Q: How does a minibinder grip a surface where a small hydrophobic patch lies among charged and polar side chains? It has to cover the patch while finding partners for the polar groups it shields from water. The target here is the transcriptional repressor DicA from Caballeronia, possibly just one domain of it.

The target sequence is: MPSVQIRVRQWGEAPDTMGAKLRCLRKDAGLTQQQLADKVGLSVKTIQSVELNVYSPCWQNFTKLAKFFSVSLDWLAE

The starting binder is: SFFLYGIEFESVEDLRDRLRKMIEKLRVMLEKGLNPDVTPDNIEMIESIVNSDASEQQLKNVFSYIYDLLQ

Folding the sequences together gives this model.
Amino acid sequence: MPSVQIRVRQWGEAPDTMGAKLRCLRKDAGLTQQQLADKVGLSVKTIQSVELNVYSPCWQNFTKLAKFFSVSLDWLAE
Amino acid sequence: SFFLYGIEFESVEDLRDRLRKMIEKLRVMLEKGLNPDVTPDNIEMIESIVNSDASEQQLKNVFSYIYDLLQ
Repeated sequence: MPSVQIRVRQWGEAPDTMGAKLRCLRKDAGLTQQQLADKVGLSVKTIQSVELNVYSPCWQNFTKLAKFFSVSLDWLAE
Repeated sequence: SFFLYGIEFESVEDLRDRLRKMIEKLRVMLEKGLNPDVTPDNIEMIESIVNSDASEQQLKNVFSYIYDLLQ
């Protein structure tokens, strides 16, 4: 199963939005929001907006995030 | 009432009041440079959501986000 289920036990609440999942993946990778933005070629404001669930990234950016973390598109979008 | 991370809230307005207090803690954290993810832009975005007509679910998402930053 994806590492998200392990992180649920660490934080006590399951991430069930794209933003919450992204935040969990990023923190598990030891990255700041700026560092993730730099690595995937997005602005830090885009990363912040996605993590706060106020913005859904376009298909290309969504795919970049899923590929960077090696997670399925279906799981990340769900 | 409802619970987030084992903390009881009496209402959505109680949650909003708590969020405003948590935002002030973020400002102190910014001033002291304690968390690189706490930036002026990040706090501004959070505050904009809390002061808006955000839904209960949106406010709960913001709570989770700030709670993690304050750890």

A: All structures and outcomes here are computed predictions, untested by experiment. At the start, M45 and I46 in binder helix 2 rest against target L52, and I49 meets target V54. In helix 3, binder S64, Y65 and D68 make polar contacts, while a loop brings binder D37 to target R26.

Q: Would the N42D mutant be a stronger or a weaker candidate for binding the target?

A: Much weaker, the prediction suggests. Binder N42, in helix 2, lies against target Q48, and with aspartate there is no reliable bound arrangement. The size hardly changes, so the likely trouble is the new negative charge or the lost amide donor.

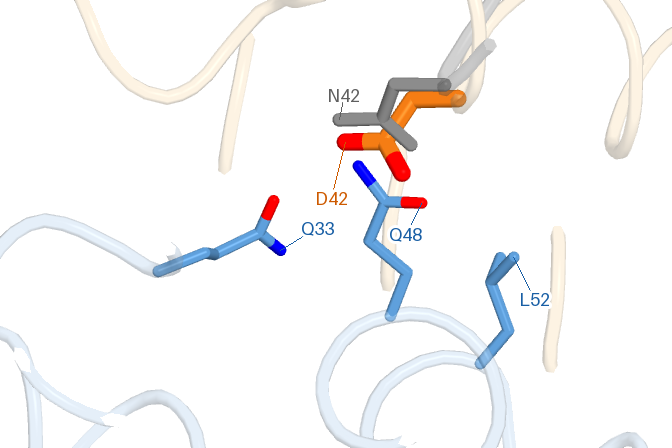
Binder change N42D is shown with the old side chain gray, the new one orange, and target Q33, Q48 and L52 blue. Throughout, dashed lines are the polar contacts of just the one model drawn; the text follows the consensus of the predictions, so the two can differ.

Q: How does Y65W look for binding?

A: Very poor; predicted binding falls far below that of the start. Binder Y65 nestles against target R23, E51 and L52 and hydrogen-bonds to Q33. The mutant cannot be placed with confidence, perhaps because tryptophan is bulkier and lacks the hydroxyl.

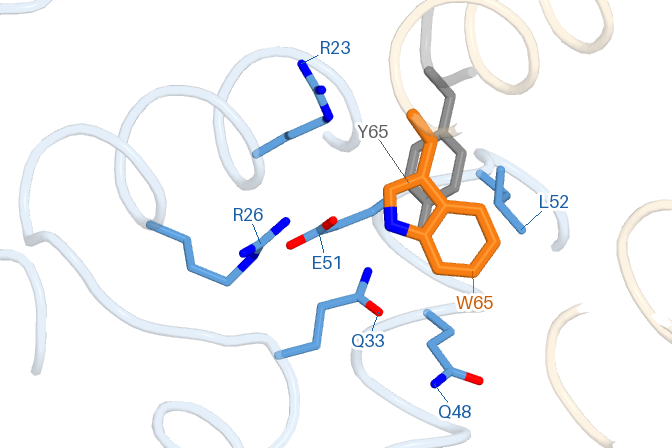
Binder change Y65W is shown with target R23, Q33, E51 and L52.

Q: Characterise the binding outcome of Y65H.

A: Severely impaired binding is predicted, with no dependable complex. Histidine is aromatic and can hydrogen-bond, but it may be too short to cover target L52 and also reach Q33.

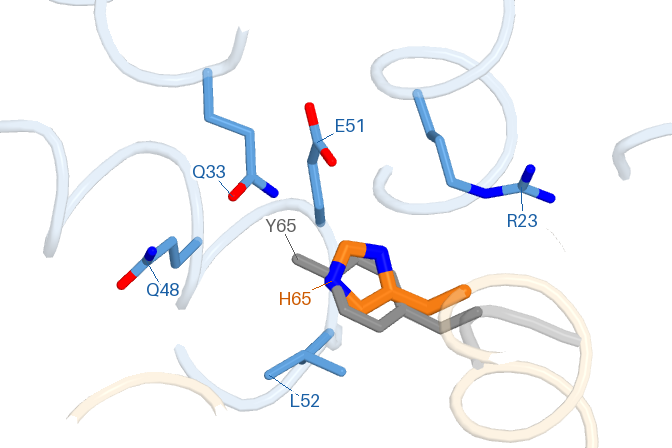
Binder change Y65H appears beside target R23, Q33, E51 and L52.

Q: Would N61R make a stronger or a weaker candidate?

A: A far weaker one, as modelled. Binder N61, in helix 3, only grazes target T17 and N53, yet arginine leaves the binder's placement uncertain. Such light contacts do not explain the loss, though a long, positive side chain may be hard to accommodate.

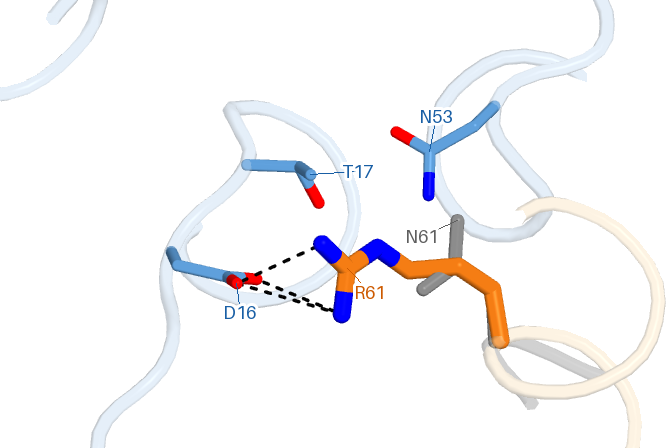
Binder change N61R is drawn with target D16, T17 and N53.

Q: How does N42Y look?

A: Poor; computed binding deteriorates sharply. No trustworthy interface emerges to replace the one in which binder N42 meets target Q48. The ring may be too large for this spot, and the starting sequence remains the best design so far.

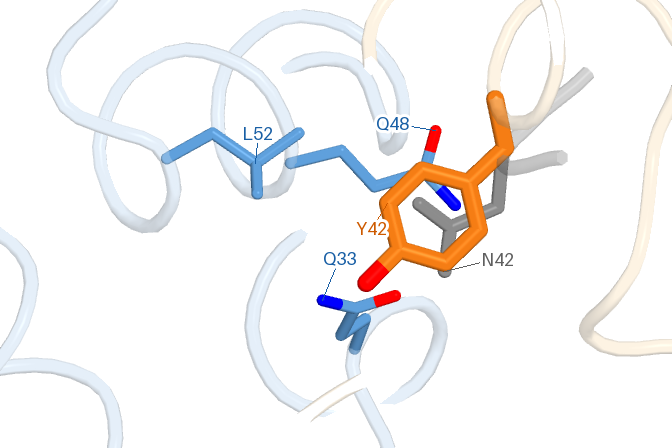
Binder change N42Y is shown with target Q33, Q48 and L52.

Q: What is the binding outcome of Y5K?

A: Greatly improved binding is predicted, making this the best design so far. Binder Y5, in a loop, brushes target W11 and E13, whereas lysine brushes only E13. Elsewhere, binder D68 loses its packing and salt bridge with target K27. Attraction between the lysine and target E13 might help, but no salt bridge appears there, and the contacts do not account for so large a gain.

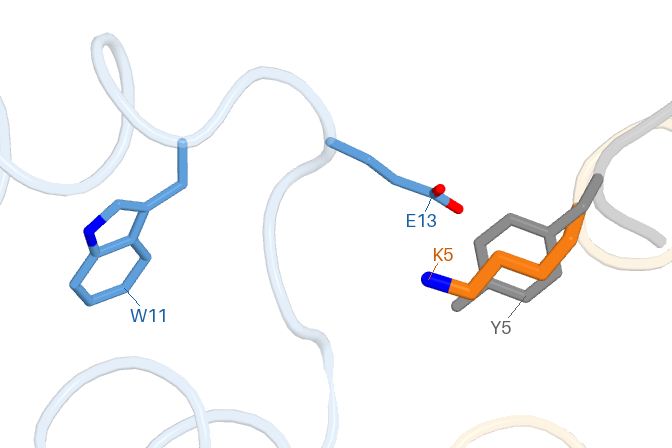
Binder change Y5K appears with target W11 and E13.

Q: With Y5K carried forward, is the D37Q mutant a stronger or a weaker candidate?

A: Far weaker, by prediction. Binder D37 forms a salt bridge with target R26, sits against T32 and Q33, and hydrogen-bonds to the Q33 backbone. Glutamine gives no convincing bound structure. It cannot keep the charge pair, and its extra length may spoil the backbone bond.

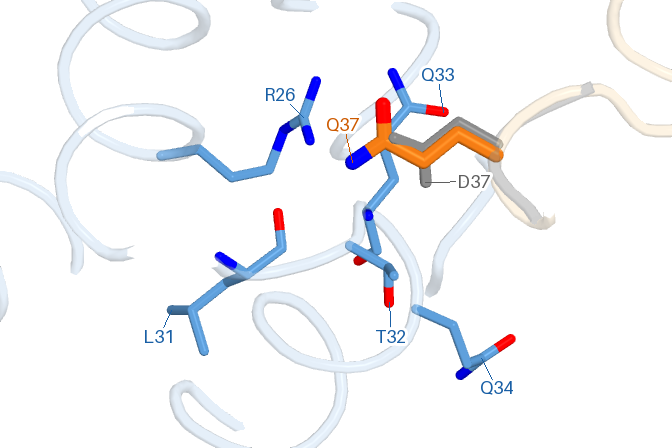
Binder change D37Q is laid onto the earlier design's pose, beside target R26, T32 and Q33.

Q: How does N42K look for binding?

A: Very poor; a steep decline is predicted, and the docking becomes uncertain. A long, charged lysine probably fits badly where binder N42 meets target Q48.

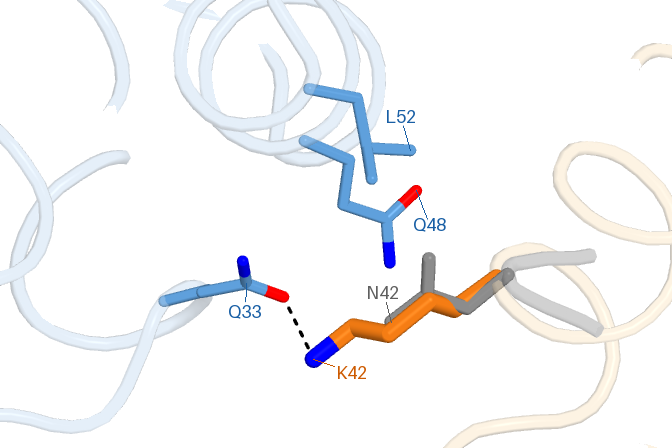
Binder change N42K is drawn with target Q33, Q48 and L52.

Q: Characterise the outcome of D68Y.

A: Heavily impaired binding, as computed. In the best design so far, binder D68 leans on target R23 and forms a salt bridge with it. Tyrosine removes the charge and adds bulk, and either could explain why no reliable complex appears.

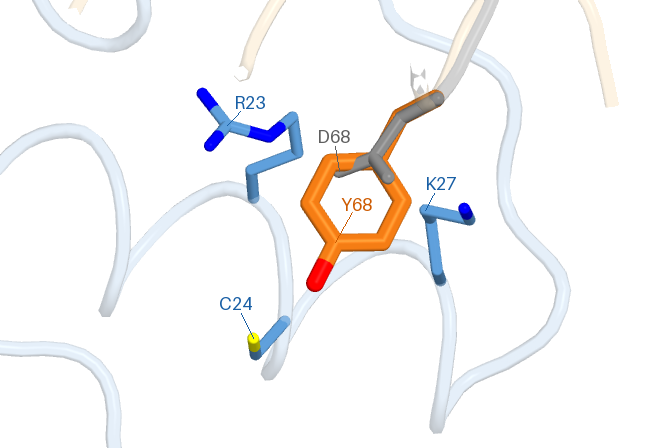
Binder change D68Y is overlaid on the earlier design's pose, with target R23, C24 and K27.

Q: Would V62A be a stronger or a weaker candidate?

A: Stronger, the prediction suggests, so Y5K+V62A becomes the best design so far. At this position in binder helix 3, valine and alanine both just skim target L52. Elsewhere, binder N42 gains a hydrogen bond to target Q33. The benefit may be indirect, with the smaller side chain letting the helices settle differently.

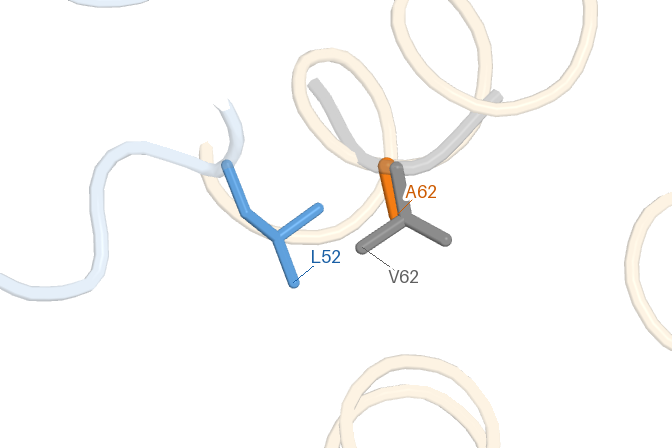
Binder change V62A is shown beside target L52.

Q: How does N42S look on that background?

A: Promising: predicted binding improves, and the change is kept. Serine gives up the hydrogen bond to target Q33 and makes only faint contact with Q48, but binder T39, in the nearby loop, now hydrogen-bonds to that same Q48. A small, neutral side chain may leave room for the loop to engage.

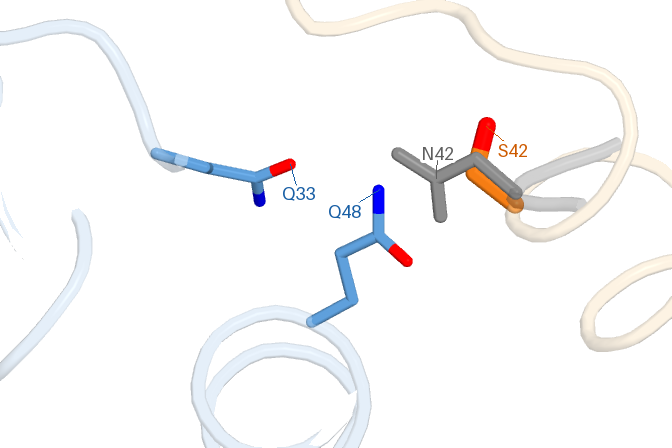
Binder change N42S appears with target Q33 and Q48.

Q: Characterise the outcome of adding I46S to Y5K+V62A+N42S.

A: Impaired binding is predicted. Binder I46 presses against target L52, which serine scarcely reaches. Binder Y65 also loses its packing against target R23 and its hydrogen bond to Q33. The isoleucine thus seems both to cover the hydrophobic patch and to steady the neighbouring contacts.

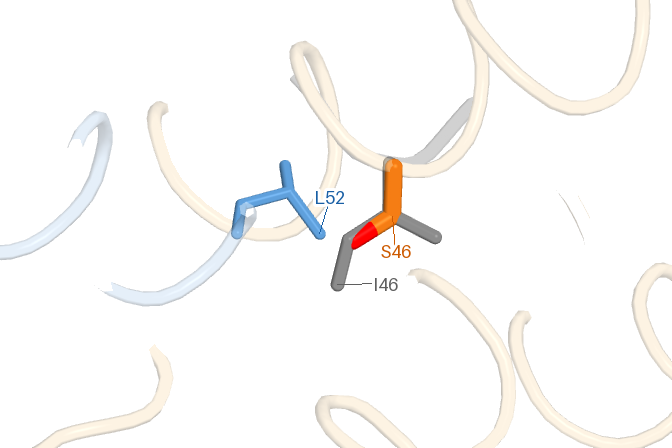
Binder change I46S is drawn with target L52.

Q: Is the S42Q mutant a stronger or a weaker candidate?

A: Much weaker, as modelled. Binder S42 only grazes target Q48, and glutamine leaves no well-defined complex. Since glutamine is neutral, this suggests that size matters here apart from charge.

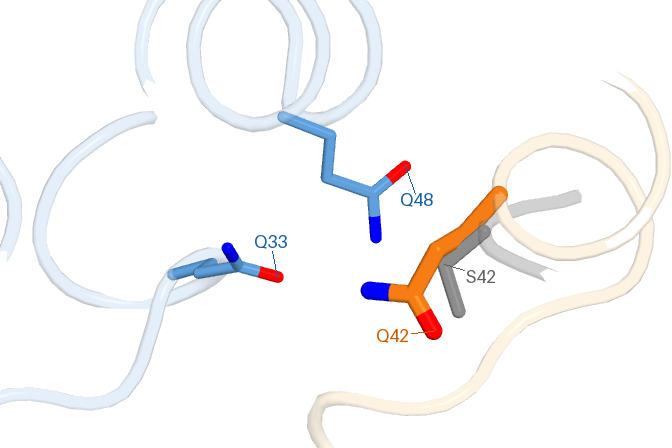
Binder change S42Q is shown with target Q33 and Q48.

Q: How does Y65L look for binding?

A: Poor; predicted binding drops a long way, and the binder has no assured position. Leucine is hydrophobic but cannot make tyrosine's hydrogen bond to target Q33, nor lay a flat ring against R23, E51 and L52. Hydrophobicity alone appears insufficient.

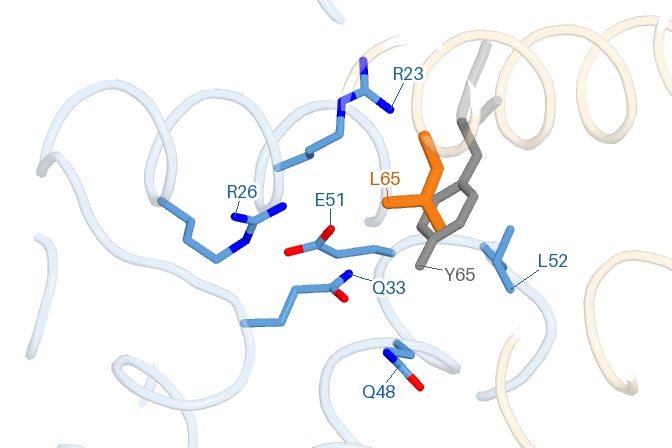
Binder change Y65L appears with target R23, Q33, E51 and L52.

Q: What is the outcome of Y65H, now on the Y5K+V62A+N42S background?

A: Severely impaired binding is predicted again, without a credible bound structure. The retained changes do not make histidine an adequate substitute. Together with tryptophan and leucine, it suggests that the site around target Q33 and L52 suits tyrosine's particular pairing of ring and hydroxyl.

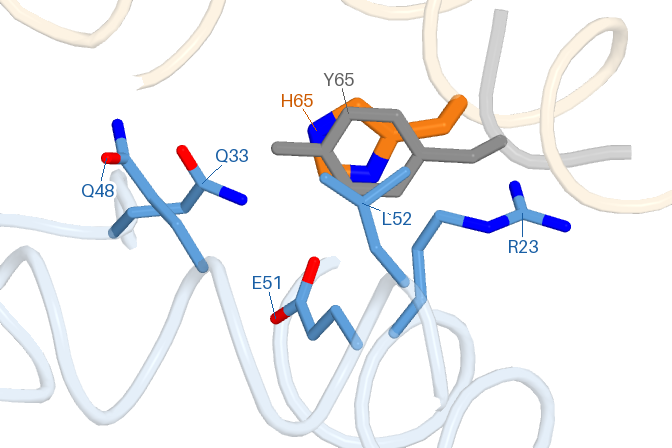
Binder change Y65H is drawn with target R23, Q33, E51 and L52.

Q: Would D68N be a stronger or a weaker candidate?

A: Far weaker, according to the prediction, with no secure placement on the target. Asparagine is nearly the shape of binder D68 but cannot form its salt bridge with target R23. Lost charge is therefore the simplest explanation for both this mutant and D68Y.

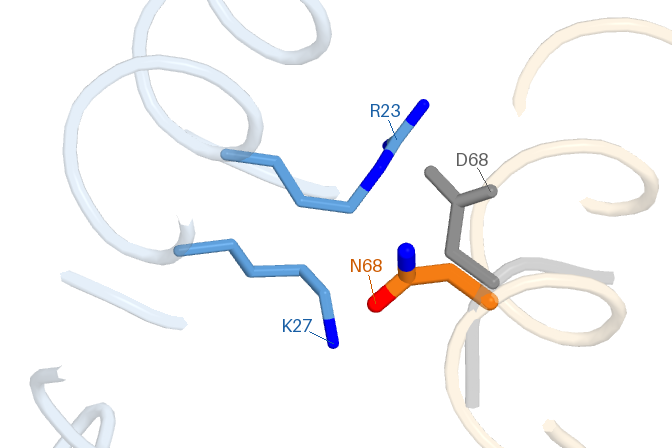
Binder change D68N is shown with target R23 and K27.

Q: Which design comes out best overall?

A: Y5K+V62A+N42S, which is predicted to bind far better than the start and has a confidently modelled interface.

Its sequence is: SFFLKGIEFESVEDLRDRLRKMIEKLRVMLEKGLNPDVTPDSIEMIESIVNSDASEQQLKNAFSYIYDLLQ

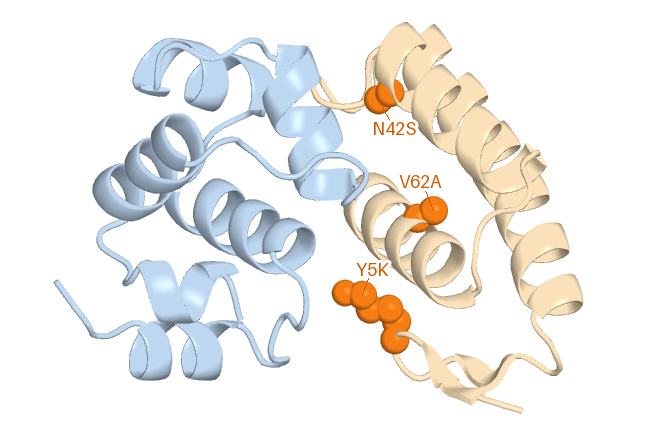
The whole final complex is shown with the target pale blue, the binder pale orange, and the side chains changed by Y5K+V62A+N42S as orange spheres.

Q: What does this target want from a binder?

A: The predictions favor hydrophobic cover for target L52 and V54, supplied by binder M45, I46 and I49, though only I46 is probed by a change. Alongside, they favor tyrosine at binder position 65, resting on target L52 and hydrogen-bonding to Q33. They also favor two acidic anchors, binder D37 facing target R26 and binder D68 facing target R23.

Around these, the preferred binder residues are a small, neutral serine at 42, alanine over valine at 62, and lysine over tyrosine at 5, although the reason for that last preference is unclear. The predictions argue against neutralising either aspartate, replacing Y65, making position 46 small and polar, putting arginine at 61, or bringing bulk or charge to 42.